A lysine stood where a loop ran into a helix on the target, a DUF1018 domain-containing protein, offering a partner a charged tip, a greasy stem and a polar backbone.

The target's sequence was: MYQFRGKNKGITEPAVDVTLQILLAANNARPDAVFISSLLQQYRERGGLSKKQLEGLHSKASKIEGISVAHLATLQAIINKKQTRYKSEPSPVQPKETEEDNDAPMMEEILQKYPQHKRVLFFRLKMDKKERLTATEKEELKKFYKLLIKP

The starting design, a 64-residue minibinder, was: SPPPRRPLTERERRMLDRYMRELNRLFDELEEAERRGRPDAEEARERYEDFLEQYYDFIESIFN

The predicted pose of the binder on its target:
């Protein structure tokens, strides 16, 4: 662990960047994890991560041996203090269950832009076989559509 | 309804492609483990679902 000396003002070492330390340790432990390397790159470029990104980092890092429990606790405190961009709406995305009729257009729009998206191809295959998507699968499809196609 | 999404930068598009490829890989591993009834199917599902959440969060971070 890198120690920083000579910047102490005789109090504490508040200059330790816990988020960066966790990112570096997680990237070292999981060098092929795209999520971790992408967050490390973003953190270096922007100097910050969103609350959801920090939550994802915390979740991944808590499963990695060798990451400091004290650092994870500090990261949790950072997450708890960070506000989202707006009040977290509970997902009042209506639990309206449309019939299967609306699923096909969403799948096709996603696949037109992302023809190699295997999860959505799997949904289309189920529809081609006349199988219904489960409630969880429908929620996934709607989430993909909202995020990739329609804001 | 919000306005149409802005075009991705080249770097954002590349990173989104990397995320999609990893999601695809984890989905393939999960489907194979479940189809064969392998004892690691639960771990494969956890890895897929964990990464799926990170995929969602990455996309939101691009536009927010």
């Amino acid at each position: 662990m890198y120690q920083f000396r000579g910047k102490n003002k005789g109090i504490t070492e508040p200059a330790v960047d816990v988020t960066l330390q966790i990112l570096l340790a997680a990237n070292n432990a999981r060098p092929d994890a795209v999520f971790i390397s992408s967050l490390l790159q973003q953190y270096r470029e922007r100097g910050g991560l969103s609350k959801k990104q920090l939550e994802g980092l915390h979740s991944k890092a808590s499963k990695i041996e060798g990451i400091s429990v004290a650092h994870l606790a500090t990261l949790q405190a950072i997450i708890n203090k960070k506000q989202t961009r707006y009040k977290s709406e509970p997902s009042p995305v209506q639990p309206k269950e449309t019939e299967e009729d609306n699923d096909a257009p969403m799948m096709e729009e996603i696949l037109q832009k992302y023809p190699q998206h295997k999860r959505v191809l799997f949904f289309r295959l189920k529809m081609d076989k006349k199988e219904r998507l489960t409630a969880t699968e429908k929620e996934e499809l709607k989430k993909f559509y909202k995020l990739l196609i329609k804001p | 309804s919000p306005p149409p999404r802005r075009p991705l930068t080249e770097r954002e598009r590349r990173m989104l492609d990397r995320y999609m490829r990893e999601l695809n890989r984890l989905f393939d591993e999960l489907e194979e483990a479940e189809r064969r009834g392998r004892p690691d199917a639960e771990e494969a599902r956890e890895r897929y679902e964990d990464f799926l959440e990170q995929y969602y969060d990455f996309i939101e971070s691009i536009f927010n």

All structures and binding outcomes described here were computed, and none was measured.

That lysine was Lys118. From the binder's first helix, Asp28 paired with its charge, Phe27 lay against it and Asn24 hydrogen-bonded to its backbone. The second helix set Leu52, Tyr55, Tyr56 and Ile59 against a hydrophobic patch formed by the target's Phe144, Leu147 and Leu148. Each mutant was made from, and compared with, the best design up to that point, called the parent.

The binder with Y56E was predicted to underperform the parent by a wide margin. Tyr56, on the second helix, had rested against the target's Lys143, Phe144 and Leu147. Glutamate formed a salt bridge with Lys143 and still reached Leu147, but it lost Phe144, and the neighbouring binder residue Tyr55 lost its hydrogen bond to target His117. Elsewhere, binder Tyr48 gained contacts, while binder Arg45 came close to the like charge of target Arg119. An ion pair was apparently a poor substitute for an aromatic ring on this patch.

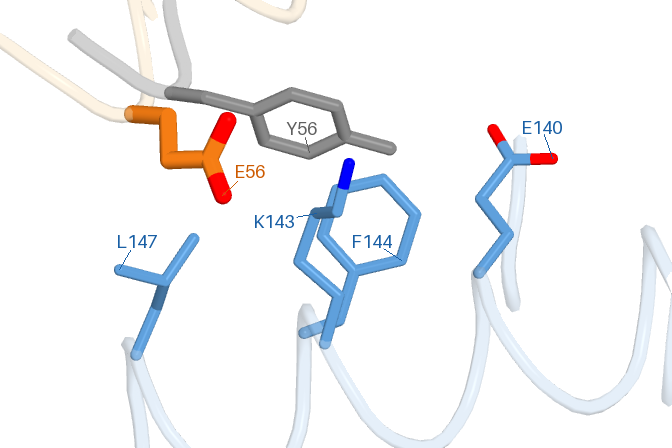
Y56E is shown with the old side chain in gray, the new one in orange, and target Glu140, Lys143, Phe144 and Leu147 in blue. These views use one predicted model apiece and draw its polar contacts as dashes; the discussion ignores those that don't recur across predictions.

Introduced into the starting binder, Q54I was an improvement for predicted binding. Gln54, on the second helix, had touched the target's Phe35 and Lys60. Isoleucine kept only Phe35, and binder Leu16 picked up a contact with target Leu148. A branched hydrocarbon probably suited the phenyl ring better than a polar amide did. This mutant became the parent.

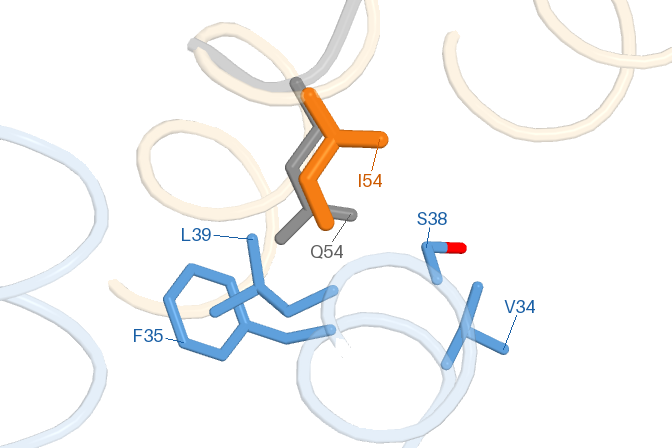
Q54I is shown near target Val34, Phe35, Ser38 and Leu39, with the old binder overlaid on the new pose.

Under N24Q, computed affinity for the target fell sharply. Asn24, on the first helix, had hydrogen-bonded to the backbone of the target's Gln116 and Lys118. With glutamine, the binder could not be placed reliably. The amide was the same but sat one methylene farther out, and since backbone atoms have little freedom to adjust, the extra length may have spoiled the bonding geometry.

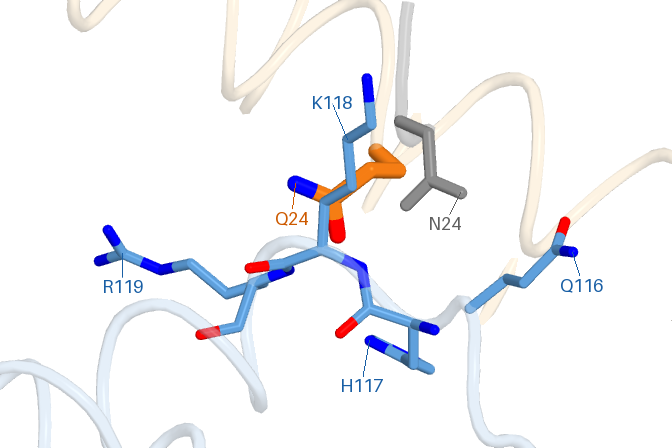
N24Q is shown on the earlier design's pose, beside target Gln116, His117, Lys118 and Arg119.

The binder with L52Y fell far short of the parent in modelled binding. Leu52, on the second helix, had nestled against the target's Glu140 and Phe144, whereas the mutant had no well-defined position on the target. There were thus no new contacts to inspect, but a space that fitted leucine may have been too tight for a rigid ring tipped with a hydroxyl.

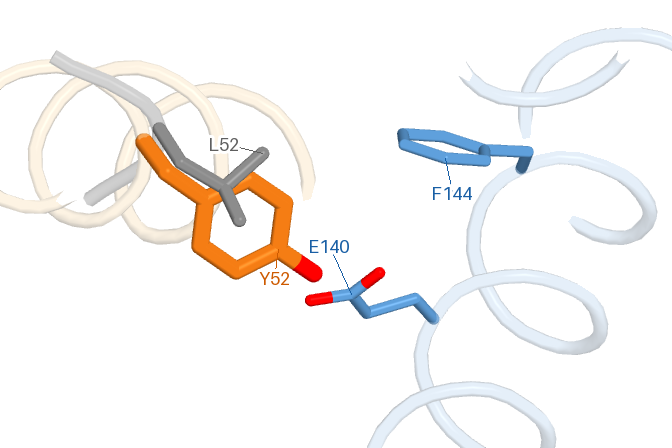
L52Y is shown with target Glu140 and Phe144.

Placed in the same parent, Y55M was a large setback for predicted binding. Tyr55 had done two jobs on the second helix, hydrogen-bonding to the target's His117 and leaning on its Phe144. Methionine held no lasting contact, and binder Met20 and Ile59 lost touch with target Gln116 and Leu148, respectively. A flexible hydrophobic chain seemed unable to replace a ring that also positioned a polar group.

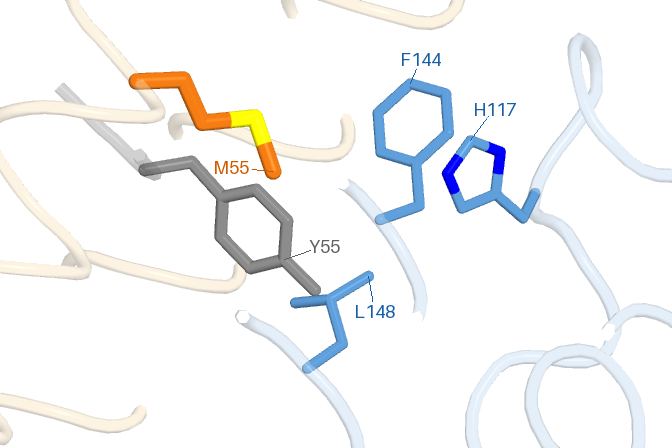
Y55M is shown with target His117, Phe144 and Leu148.

Under P2Y, expected affinity held steady. Pro2, in the binder's N-terminal loop, had made no persistent contact, and tyrosine reached the target's Pro151. Aromatic rings often sit well against proline, but this meeting of two chain ends was perhaps too mobile to add much. The mutation was not kept.

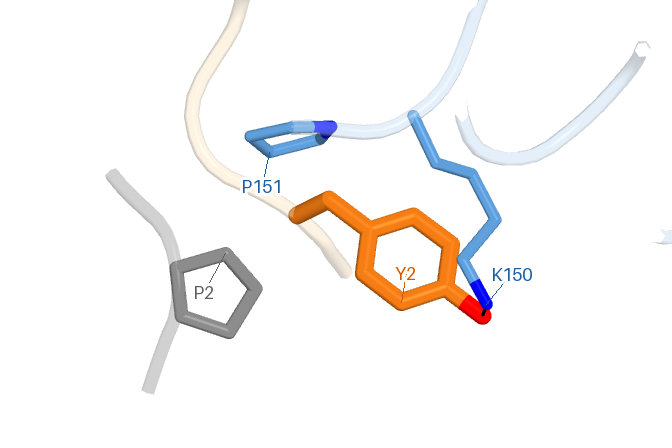
P2Y is shown near target Lys150 and Pro151, with the old binder overlaid on the new pose.

The binder with I59L matched the parent in predicted binding. Late in the second helix, leucine touched the target's Leu147 and Leu148 just as isoleucine had, suggesting that either isomer could serve this greasy surface. Elsewhere, binder Arg11 and Asp57 gained polar contacts with target Glu45 and Ser50, while binder Leu16 and Met20 lost some packing. The parent kept Ile59.

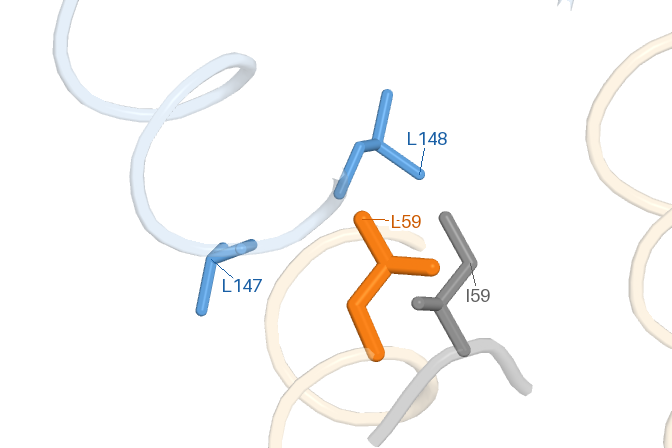
I59L is shown with target Leu147 and Leu148.

Introduced next, S61E improved modelled binding. Ser61, near the end of the second helix, had only grazed the target's Arg46. Glutamate, longer and negatively charged, formed a salt bridge with it, a likely source of the gain. Binder Arg5 also acquired a backbone-to-backbone hydrogen bond with target Ile149, although binder Leu16 let go of target Leu148. The new parent carried Q54I and S61E.

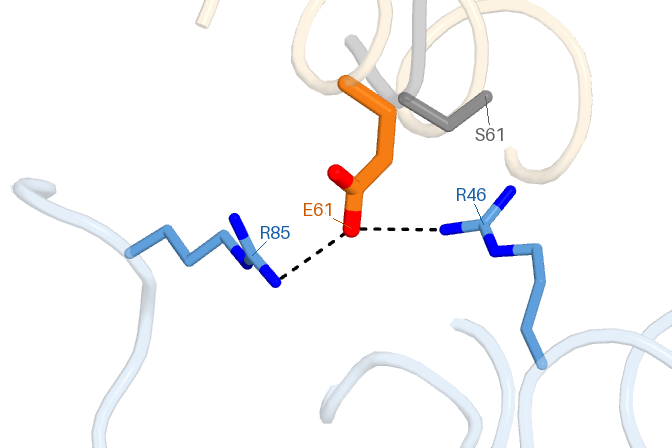
S61E is shown with target Arg46 and Arg85.

Under F27G and D57A together, predicted affinity dropped steeply. Phe27, on the first helix, had spanned the target's Lys118, Arg119 and Phe122, and Asp57, on the second, had hydrogen-bonded to target Ser50. No trustworthy arrangement of the complex emerged for the mutant. Glycine removed a broad ring and may have loosened the helix, while alanine removed a hydrogen-bonding group, so the loss could not be assigned to either alone.

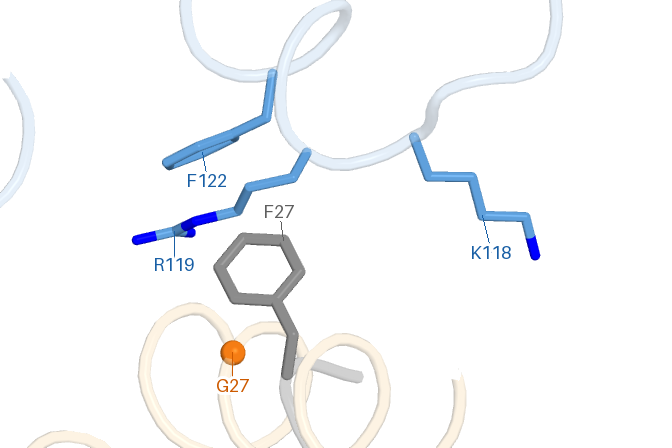
F27G is shown with target Lys118, Arg119 and Phe122.

The binder with D28N and E46I was computed to bind less well than the parent. Asp28, on the first helix, had formed a salt bridge with target Lys118, which neutral asparagine merely brushed. Binder position 46, on the second helix, had no stable contact before or after. The binder also shifted, and its Tyr48 lost a hydrogen bond to target Arg119. Losing the charge beside the lysine was a plausible cause, though an indirect effect of E46I could not be excluded.

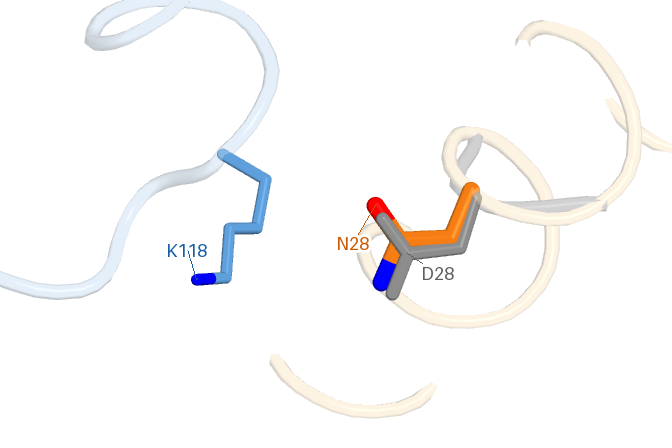
D28N is shown near target Lys118, with the old binder overlaid on the new pose.

Made on its own, I54S was a setback for predicted binding. In this parent Ile54 only skimmed the target's Phe35, and serine made no consistent contact at all. Binder Arg5 and Leu52 lost their packing against target Ile149 and Glu140, while binder Met20 gained target Tyr114. As with the original glutamine, a polar side chain appeared less suitable here than a hydrophobic one.

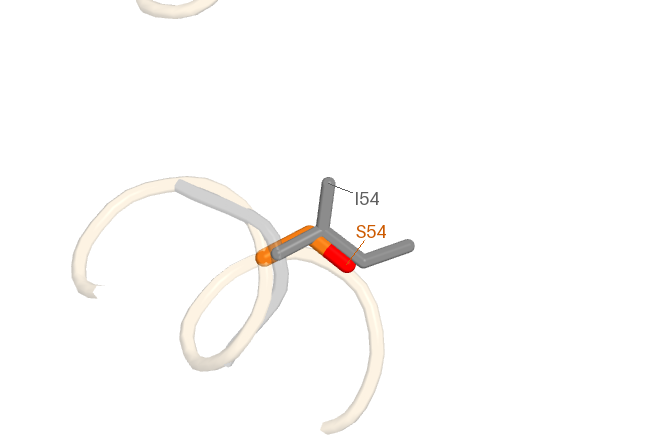
I54S is shown with the old binder overlaid on the new pose and no target residue near enough to draw.

Under P4L and I54R, modelled affinity went down. In the binder's N-terminal loop, Pro4 had lightly touched the target's Ile149 and Lys150, and leucine settled against Lys150. Binder Arg54 lay more fully on target Phe35 than isoleucine had, so the contacts alone did not explain the decline. A charge beside that ring may have been costly, but neither mutation was tested separately.

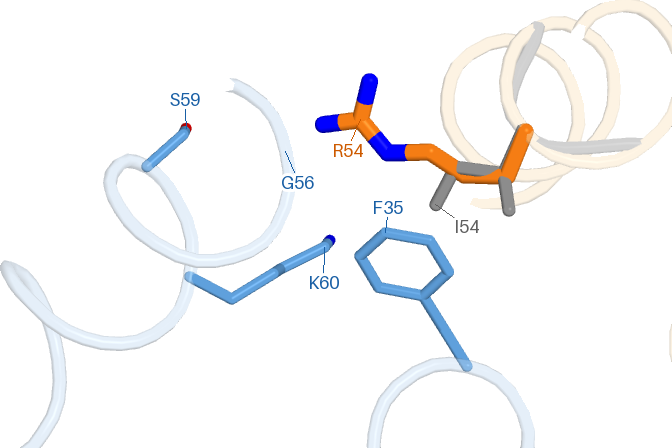
I54R is shown near target Phe35, Gly56, Ser59 and Lys60, with the old binder overlaid on the new pose.

The binder with I59L and E61R was predicted to bind about as well as the parent. Leu59 again preserved the contacts with target Leu147 and Leu148. Reversing the charge at binder position 61 exchanged a salt bridge to the target's Arg46 for one to its Glu45, so these adjacent, opposite charges apparently offered a partner for either sign. Other contacts were traded too: binder Met20, Ile54 and Asp57 gained some, while Arg5 and Leu16 lost some. Neither mutation was carried forward.

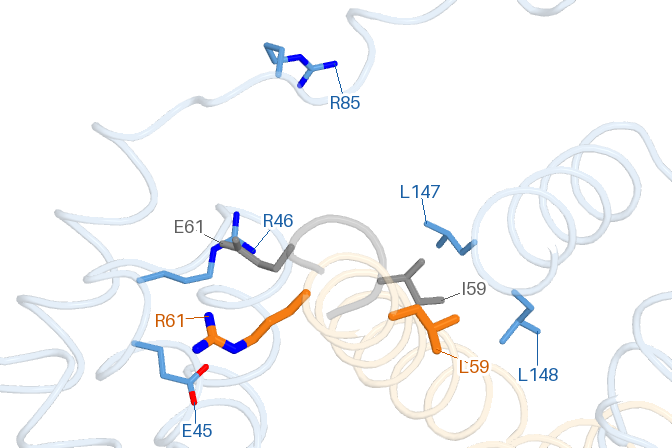
I59L and E61R are shown with target Glu45, Arg46, Arg85, Leu147 and Leu148.

Introduced into the first helix, R25V was a neutral change for computed binding. Neither arginine nor valine engaged the target in any sustained way. Successive helical residues point about a hundred degrees apart, which probably explained how a direct neighbour of binder Asn24 could matter so little. The parent stayed as it was.

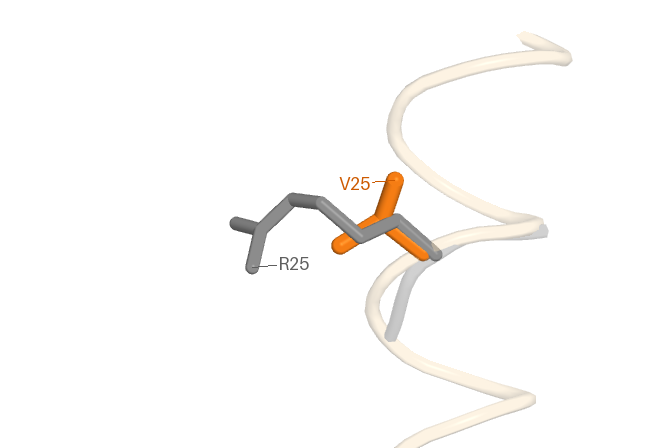
R25V is shown with the old binder overlaid on the new pose and no target residue within drawing range.

Under N24R, expected affinity plunged. In the parent, Asn24 still gripped the backbone of target Gln116 and Lys118, but the arginine mutant found no dependable placement. Arginine might have been repelled by the target's Lys118 and Arg119. Neutral glutamine had also fared very badly, however, so excess length was the simpler inference covering both.

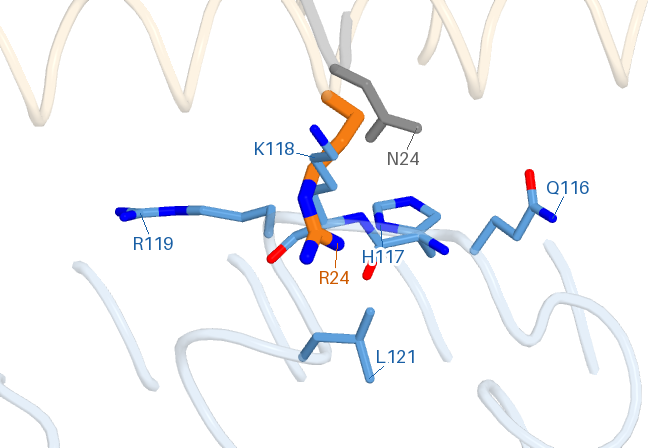
N24R is shown on the earlier design's pose, beside target Gln116, His117, Lys118, Arg119 and Leu121.

The binder with D28E and L30W was predicted to outbind the parent. Both mutations lay on the first helix. Glu28 kept a negative charge and stayed against target Lys118, though without the salt bridge that aspartate had made. Leu30 had lacked a regular partner, whereas tryptophan reached target Arg119. A broad indole ring pairs well with arginine and may have supplied the gain, but the credit belonged to the two mutations jointly, and both were kept.

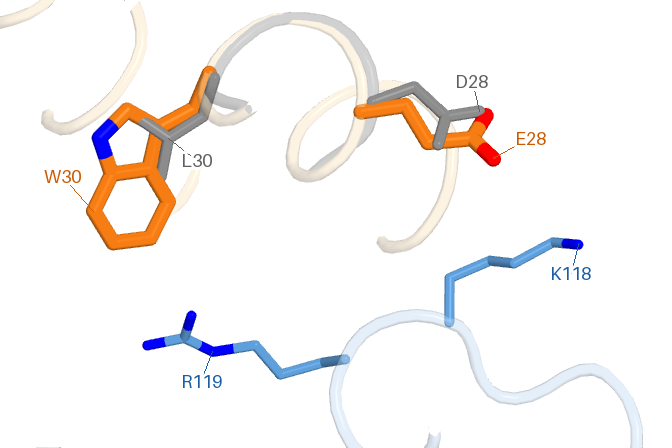
D28E and L30W are shown near target Lys118 and Arg119, with the old binder overlaid on the new pose.

That mutant, carrying D28E, L30W, Q54I and S61E, was the best design overall, with a confidently modelled interface and far better predicted binding than the start.

Its sequence was: SPPPRRPLTERERRMLDRYMRELNRLFEEWEEAERRGRPDAEEARERYEDFLEIYYDFIEEIFN

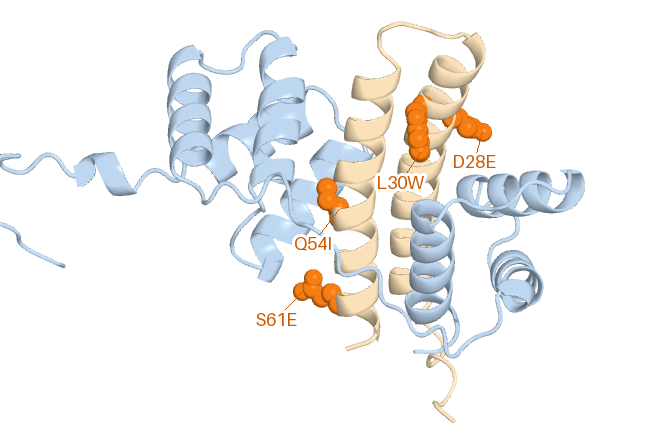
The whole final complex is shown with the target in pale blue, the binder in pale orange, and the side chains changed by D28E, L30W, Q54I and S61E as orange spheres.

On the binder's first helix, the predictions favored a short amide, Asn24, against the backbone of target Gln116 and Lys118. Around the target's Lys118 and Arg119 they favored aromatic rings at binder positions 27 and 30 and an acid at 28, although that evidence came only from paired mutations. On the second helix, they favored Leu52, Tyr55 and Tyr56 around target Phe144, a hydrophobic residue at 54 beside target Phe35, isoleucine or leucine at 59, and a charged side chain at 61 able to reach target Arg46 or Glu45. Binder positions 2 and 25 were indifferent to the substitutions tried. The changes to avoid were a longer side chain at 24, a bulky ring at 52, a polar residue at 54, and loss of the tyrosine at 55 or 56, even where a new salt bridge came in exchange.